Editing a minibinder against HypA

The starting design is a 94-residue minibinder that lays its β-strands against a helix and neighbouring loops of HypA, the hydrogenase maturation nickel metallochaperone from Butyricicoccus.

Target sequence: MHEGAVCREILLIAERAAQQHGIRDITGITLAVGAQSCVNPAQLQFFFEIAKQGTQASHAVLTIEQDDTITGARQEFVRGIEGD

Starting design: EKYRIYFYNIEDPDDPDLVLILELSDDTFSLSLYNDDDDEIFSIKGPYAYYEEDDENIYLYFYSEELDDYGTLTAEIEDDDKLKLYDKDFIKIQ

A model of the two together, with the target as the first chain:
Amino acid sequence: MHEGAVCREILLIAERAAQQHGIRDITGITLAVGAQSCVNPAQLQFFFEIAKQGTQASHAVLTIEQDDTITGARQEFVRGIEGD
Amino acid sequence: EKYRIYFYNIEDPDDPDLVLILELSDDTFSLSLYNDDDDEIFSIKGPYAYYEEDDENIYLYFYSEELDDYGTLTAEIEDDDKLKLYDKDFIKIQ
Repeated sequence: MHEGAVCREILLIAERAAQQHGIRDITGITLAVGAQSCVNPAQLQFFFEIAKQGTQASHAVLTIEQDDTITGARQEFVRGIEGD
Repeated sequence: EKYRIYFYNIEDPDDPDLVLILELSDDTFSLSLYNDDDDEIFSIKGPYAYYEEDDENIYLYFYSEELDDYGTLTAEIEDDDKLKLYDKDFIKIQ
């Protein structure tokens, strides 16, 4: 999975979650990645810093956490969001 | 003017996986990511500014309607053919 596509998916999931919880200003997003993930964290952070601009996540900090308990084909999960 | 940076898959280092293109038009920029099928993954656009007193920088402005707020990214001019955004070098096309 390319980091750009993961980044776009993260933003879509975070925006949907923000809508469902009445959050207007997303200030934090936590992504869990498994041991089999092909994501480079530094490259994902770079794409995120660009892709978030102009969205309700433009103030958000992306936190990437390693979670070795993740199994199966999907290796990247939005664990949660924070905001106002 | 257009500038680009390629990102490569470790499996095929001679073929880029992704290309990020910065285009500067009259008074606007676009910054767009494409995959190897030329699909646009994301694109951001806005005005840019270049100031005579600060001739090594181009300022890219972004507006979030949801937040009613502006953000700014800075592209540093390295030479005639190169811009740096964060720690990434964008090379002029042609």

Binder Phe7, Leu18, Leu20, Leu31, Leu33, Phe42 and Ile44 cover a hydrophobic patch formed by target Phe46, Phe47 and Ile50. On one flank, binder Asp17 and Leu18 meet target His2. On the other, the binder's stretch from Phe62 to Asp69 follows the target's Gln53 to His59 loop and reaches its Arg24 and Asp25. All structures and binding outcomes here come from computational prediction, not experiment.

Each mutant is built on, and compared with, the best design so far, called the parent. Edits always refer to the binder.

1. With p.Ser64His, predicted affinity is essentially unchanged. Serine hydrogen-bonds to the backbone of target Thr55, whereas histidine bonds to target Ser58 and the Gly54 backbone, and binder Leu67 loses target Gln56. It looks like an even exchange, and the parent stays.

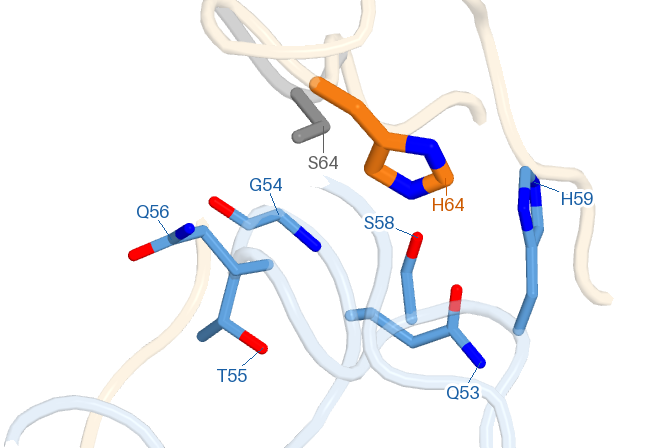
Edit p.Ser64His beside target Gln53 to His59, with the old side chain gray, the new one orange and target residues blue. Throughout, dashed lines are the polar contacts of just the one model drawn; a bond that most other predictions lack is treated as absent in the text.

2. Combining p.Phe42Ile, p.Tyr63Gln and p.Asp69Leu makes predicted binding far weaker. In the parent, Phe42 rests on target Phe47, Ile50 and Ala51, Asp69 hydrogen-bonds to target His59, and Tyr63 only grazes target Gly54. The mutant cannot be placed reliably, so lost aromatic packing and a lost hydrogen bond are only suspects.

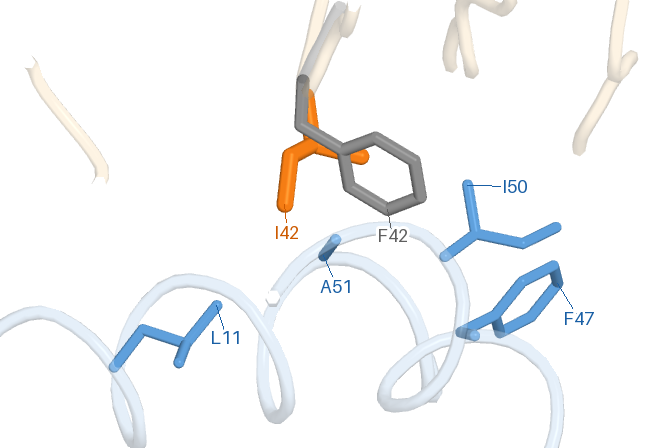
Edit p.Phe42Ile, overlaid on the parent's pose, near target Phe47, Ile50 and Ala51.

3. After p.Phe7Val, predicted affinity falls. The parent's ring lies against target Gln43, Phe46 and Phe47. No dependable pose emerges for the mutant, but valine is probably too short to cover this aromatic surface.

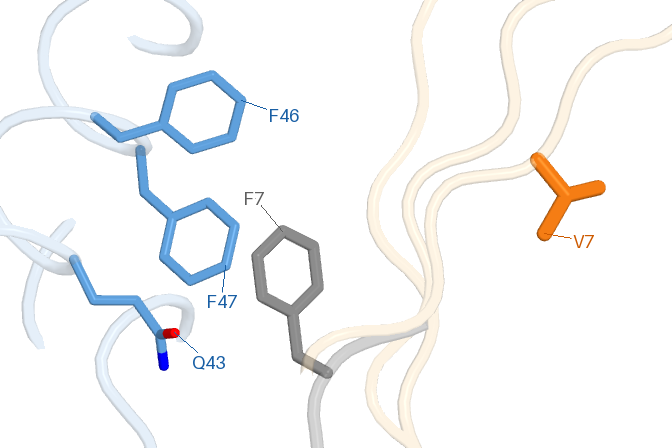
Edit p.Phe7Val, overlaid on the parent's pose, with target Gln43, Phe46 and Phe47.

4. The pair p.Phe42Val and p.Ile44Ser weakens predicted binding. Both original side chains touch target Ile50, and smaller or polar replacements would plausibly leave it exposed. The mutant's placement is uncertain, and neither edit can be blamed alone.

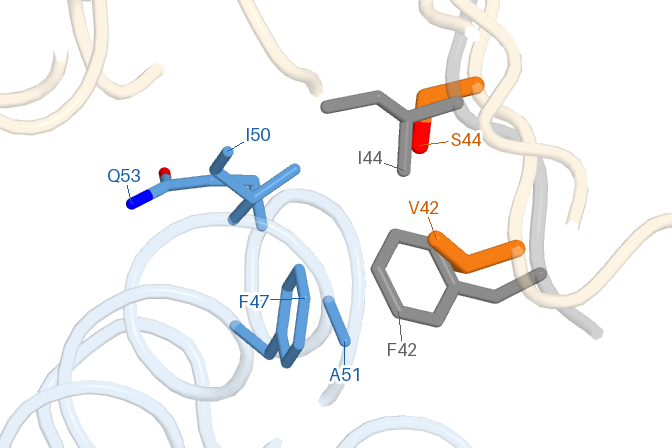
Edits p.Phe42Val and p.Ile44Ser on the parent's pose, with target Phe47, Ile50, Ala51 and Gln53.

5. With p.Leu18Glu, predicted affinity rises. Glutamate keeps leucine's contact with target His2, gives up target Phe47 and hydrogen-bonds to the backbone of target Gly4, which binder Leu33 now touches too. Free backbone amides at the start of a helix suit a carboxylate, which may outweigh repulsion from nearby target Glu3. This mutant becomes the parent.

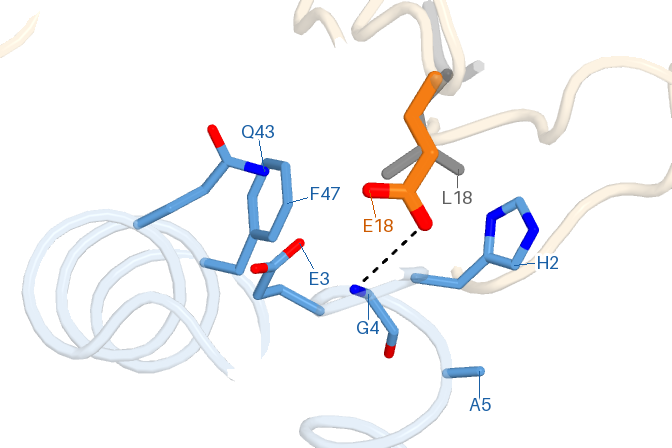
Edit p.Leu18Glu among target His2, Glu3, Gly4 and Phe47.

6. Introducing p.Tyr63Thr leaves predicted binding about level. Either side chain merely brushes target Gly54, so there seems little to gain or lose. Tyrosine stays.

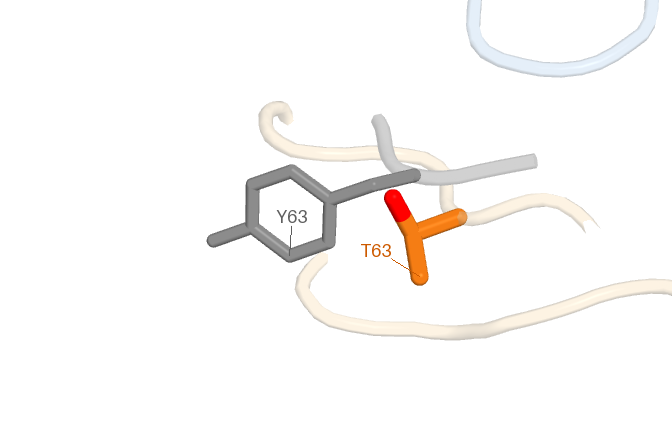
Edit p.Tyr63Thr, with no target residue near enough to draw.

7. Together, p.Glu18Gln, p.Leu20Phe and p.Phe42Trp send predicted affinity sharply down. The parent's Glu18 bonds to target Gly4, while its Leu20 and Phe42 sit on the hydrophobic patch. Larger rings may crowd that patch, and the lost charge may matter, but there is no trustworthy pose to check.

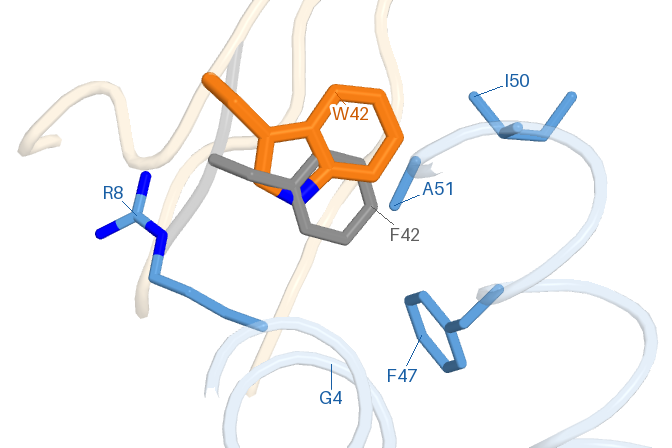
Edit p.Phe42Trp with target Gly4, Arg8, Phe47, Ile50 and Ala51.

8. With p.Gly71Asn and p.Lys88Tyr, predicted binding is stronger. Glycine had no stable contact, whereas asparagine lies against target Gln53 and hydrogen-bonds to it and to the target's Ser58 backbone. Tyrosine replaces lysine on target Phe46, pairing ring with ring. Elsewhere, binder Asp17 and Glu18 gain bonds to the target's N-terminal backbone, while binder Phe42 loses target Phe47. Either edit could be responsible, and both are carried forward.

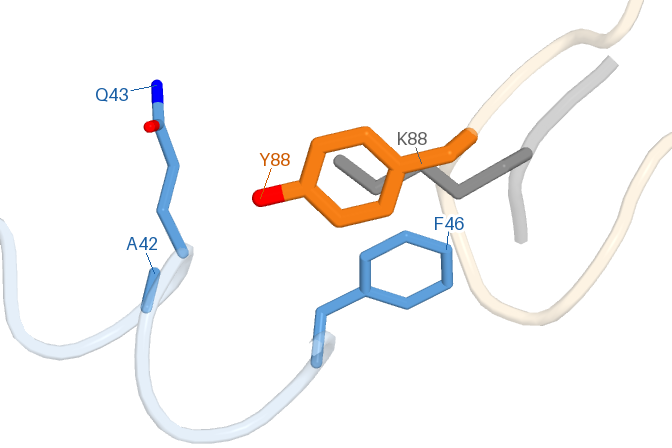
Edit p.Lys88Tyr beside target Ala42, Gln43 and Phe46.

9. The set p.Leu33Asn, p.Phe62Tyr and p.Asn71Ala gives much weaker predicted binding. In the parent, Leu33 contacts target Gly4 and Phe47, and Phe62 and Asn71 meet target Gln53. The mutant finds no convincing pose. A polar amide on the hydrophobic patch and the removal of Asn71's hydrogen-bonding group are both plausible costs.

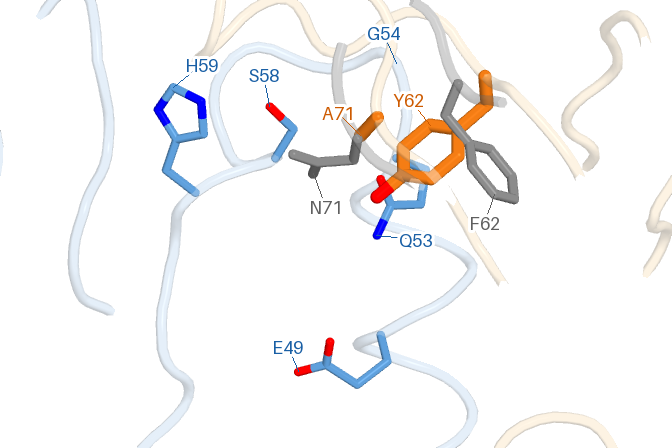
Edits p.Asn71Ala and p.Phe62Tyr on the parent's pose, near target Gln53, Gly54 and Ser58.

10. On adding p.Asp12Asn, p.Phe62Val and p.Glu66Val, predicted affinity rises. Direct contacts hardly explain it: binder residue 12 still has no lasting partner, 62 still touches target Gln53, and 66 keeps target Gln56 and its own backbone bond to target Arg24. Binder Phe42 does regain target Phe47, and binder Leu73 reaches target Gln53, though binder Glu18 and Ile44 shed some contacts. All three edits pass into the parent.

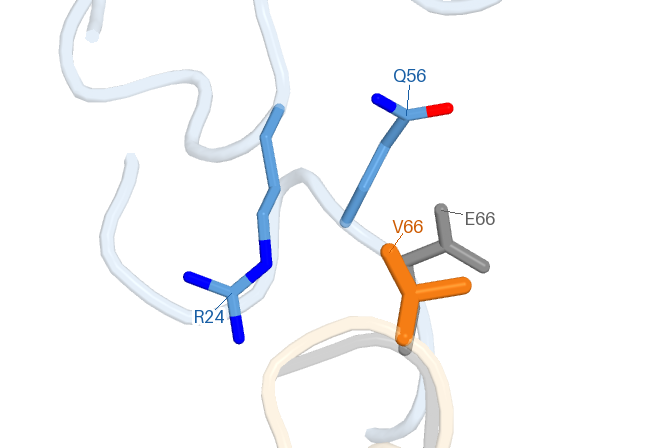
Edit p.Glu66Val with target Arg24 and Gln56.

11. For p.Tyr86Leu, predicted affinity holds roughly steady. Leucine retains contact with target Phe46 and Glu49, trading tyrosine's hydrogen bond to Glu49 for packing against target Ile50, while binder Leu85 loses target Phe46. These changes apparently cancel, and the edit is not kept.

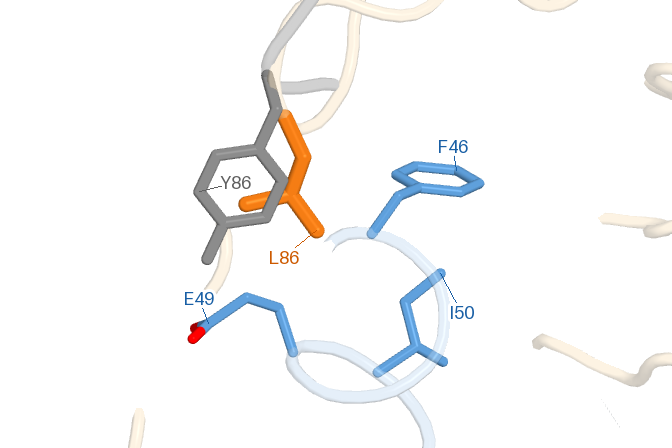
Edit p.Tyr86Leu against target Phe46, Glu49 and Ile50.

12. With p.Glu18Leu, p.Leu67Asp and p.Tyr88Lys, predicted binding is weaker. Binder residue 18 returns to target Phe47 without its bond to target Gly4, undoing the edit favored in mutant 5. Aspartate hydrogen-bonds to target His59 but abandons leucine's contacts with target Arg24, Asp25 and Gln56. Lysine still meets target Phe46, while binder Ser64 loses its hold. The cost may well be shared.

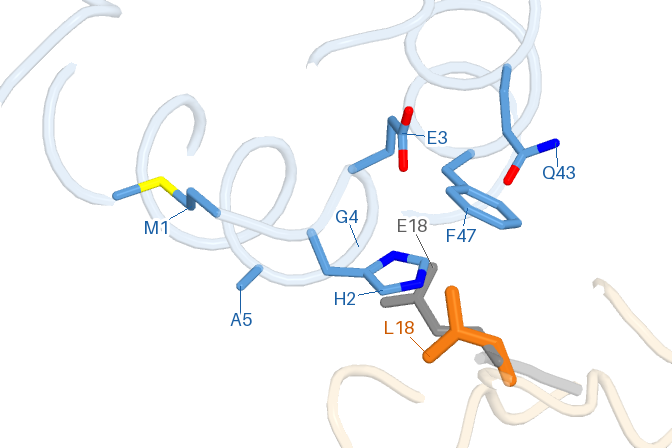
Edit p.Glu18Leu near target Met1 to Ala5, Gln43 and Phe47.

13. Pairing p.Glu11Gln with p.Leu31Tyr makes predicted affinity fall steeply. Binder residue 11 has no persistent contact either way, and 31 stays on target Ile50. Only the bond from binder Tyr86 to target Glu49 disappears, which mutant 11 lost harmlessly. The contacts leave the drop unexplained, although tyrosine may be too bulky or polar here.

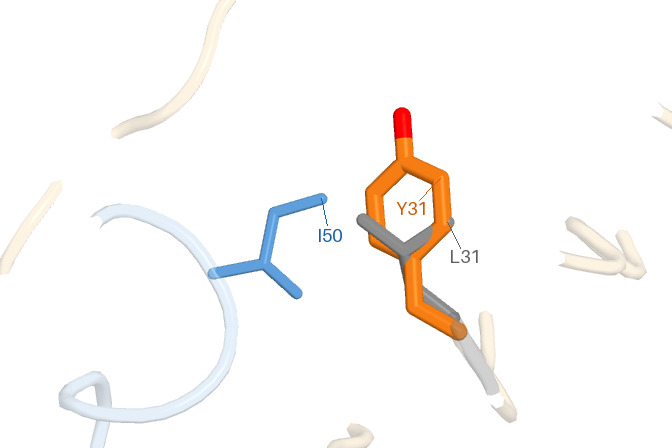
Edit p.Leu31Tyr beside target Ile50.

14. Under p.Phe42Ile, p.Leu67Arg and p.Tyr86Ser, predicted affinity falls. Isoleucine misses target Phe47, and serine misses target Glu49. Arginine forms a salt bridge with target Asp25 but leaves target Arg24 and Gln56, and binder Ser64 shifts its bonding to target Ser58 and His59. The new polar contacts seem not to repay the lost packing.

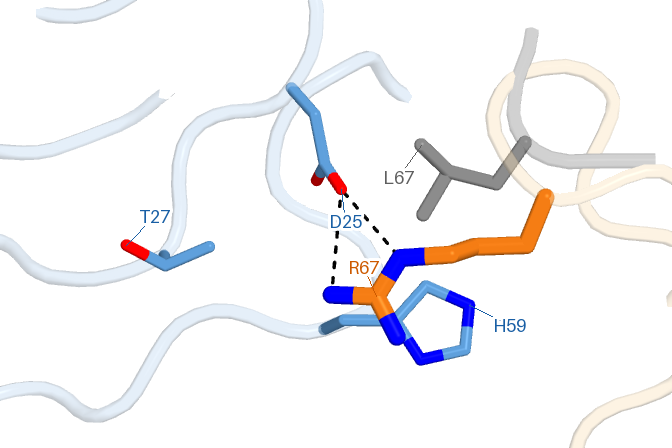
Edit p.Leu67Arg, with the parent overlaid on the mutant's pose, near target Asp25, Thr27 and His59.

15. The edit p.Ile41Leu makes no appreciable difference to predicted binding. Leucine keeps target Gly4 but loses target Arg8, suggesting that the latter contact matters little. The parent is retained.

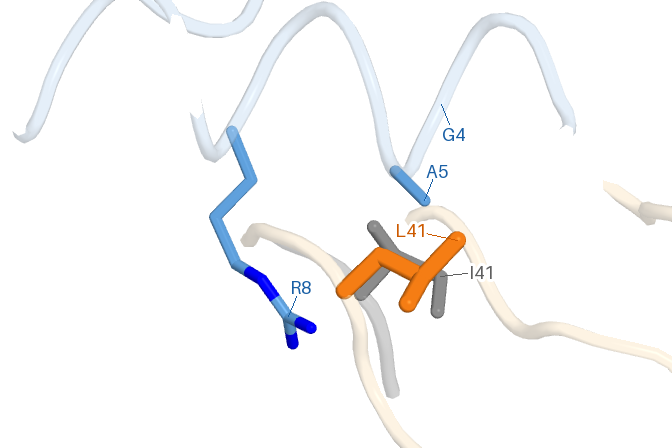
Edit p.Ile41Leu with target Gly4, Ala5 and Arg8.

16. With p.Asn71Glu, predicted binding weakens. Glutamate touches and hydrogen-bonds to target His59 instead of target Gln53 and Ser58. Binder Ser64 also loses target Gly54 and Thr55, and binder Val66 swaps target Gln56 for Asp25. Longer, charged and unable to donate a hydrogen bond, this side chain probably disturbs the fit along the loop.

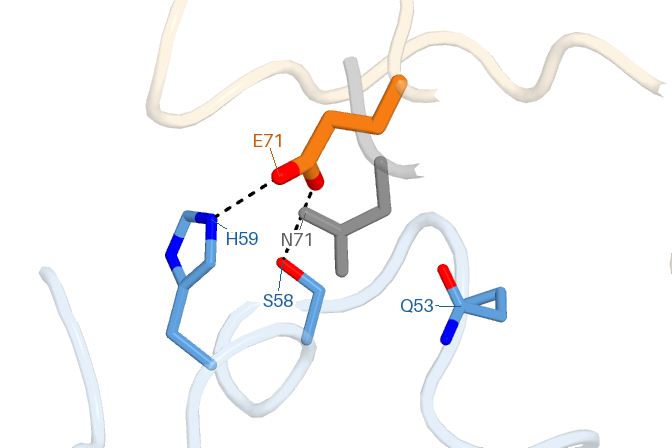
Edit p.Asn71Glu among target Gln53, Ser58 and His59.

The best design overall is mutant 10, carrying p.Asp12Asn, p.Leu18Glu, p.Phe62Val, p.Glu66Val, p.Gly71Asn and p.Lys88Tyr. Its predicted binding is far stronger than the starting design's, and its interface is modelled with confidence.

Final design: EKYRIYFYNIENPDDPDEVLILELSDDTFSLSLYNDDDDEIFSIKGPYAYYEEDDENIYLYVYSEVLDDYNTLTAEIEDDDKLKLYDYDFIKIQ

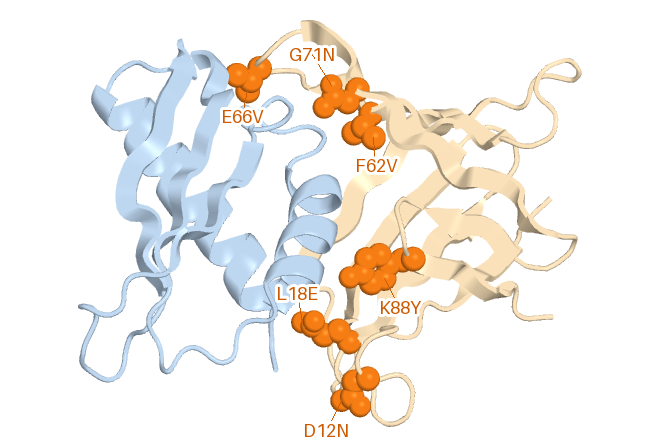
The final complex, with the target pale blue, the binder pale orange and side chains that differ from the start as orange spheres.

Against this target, the predictions favor a closely fitted hydrophobic centre with hydrogen bonds on its flanks. Target Phe46, Phe47 and Ile50 are covered by binder rings at 7, 42, 88 and 90 and aliphatic side chains at 20, 31, 33 and 44. The case for binder Phe7 is direct. Every mutant replacing binder Phe42 also fares worse, though always with other edits present.

On the binder's flanks, the predictions favor glutamate at 18 for the backbone of target Gly4, asparagine at 71 for target Gln53 and Ser58, and probably leucine at 67 near target Arg24. Binder positions 41, 63, 64 and 86 tolerate the single edits tried. The predictions argue against shrinking Phe7 or putting glutamate at 71 and, less certainly, against adding bulk or polarity to the central aliphatic positions or trading broad packing for a charged contact.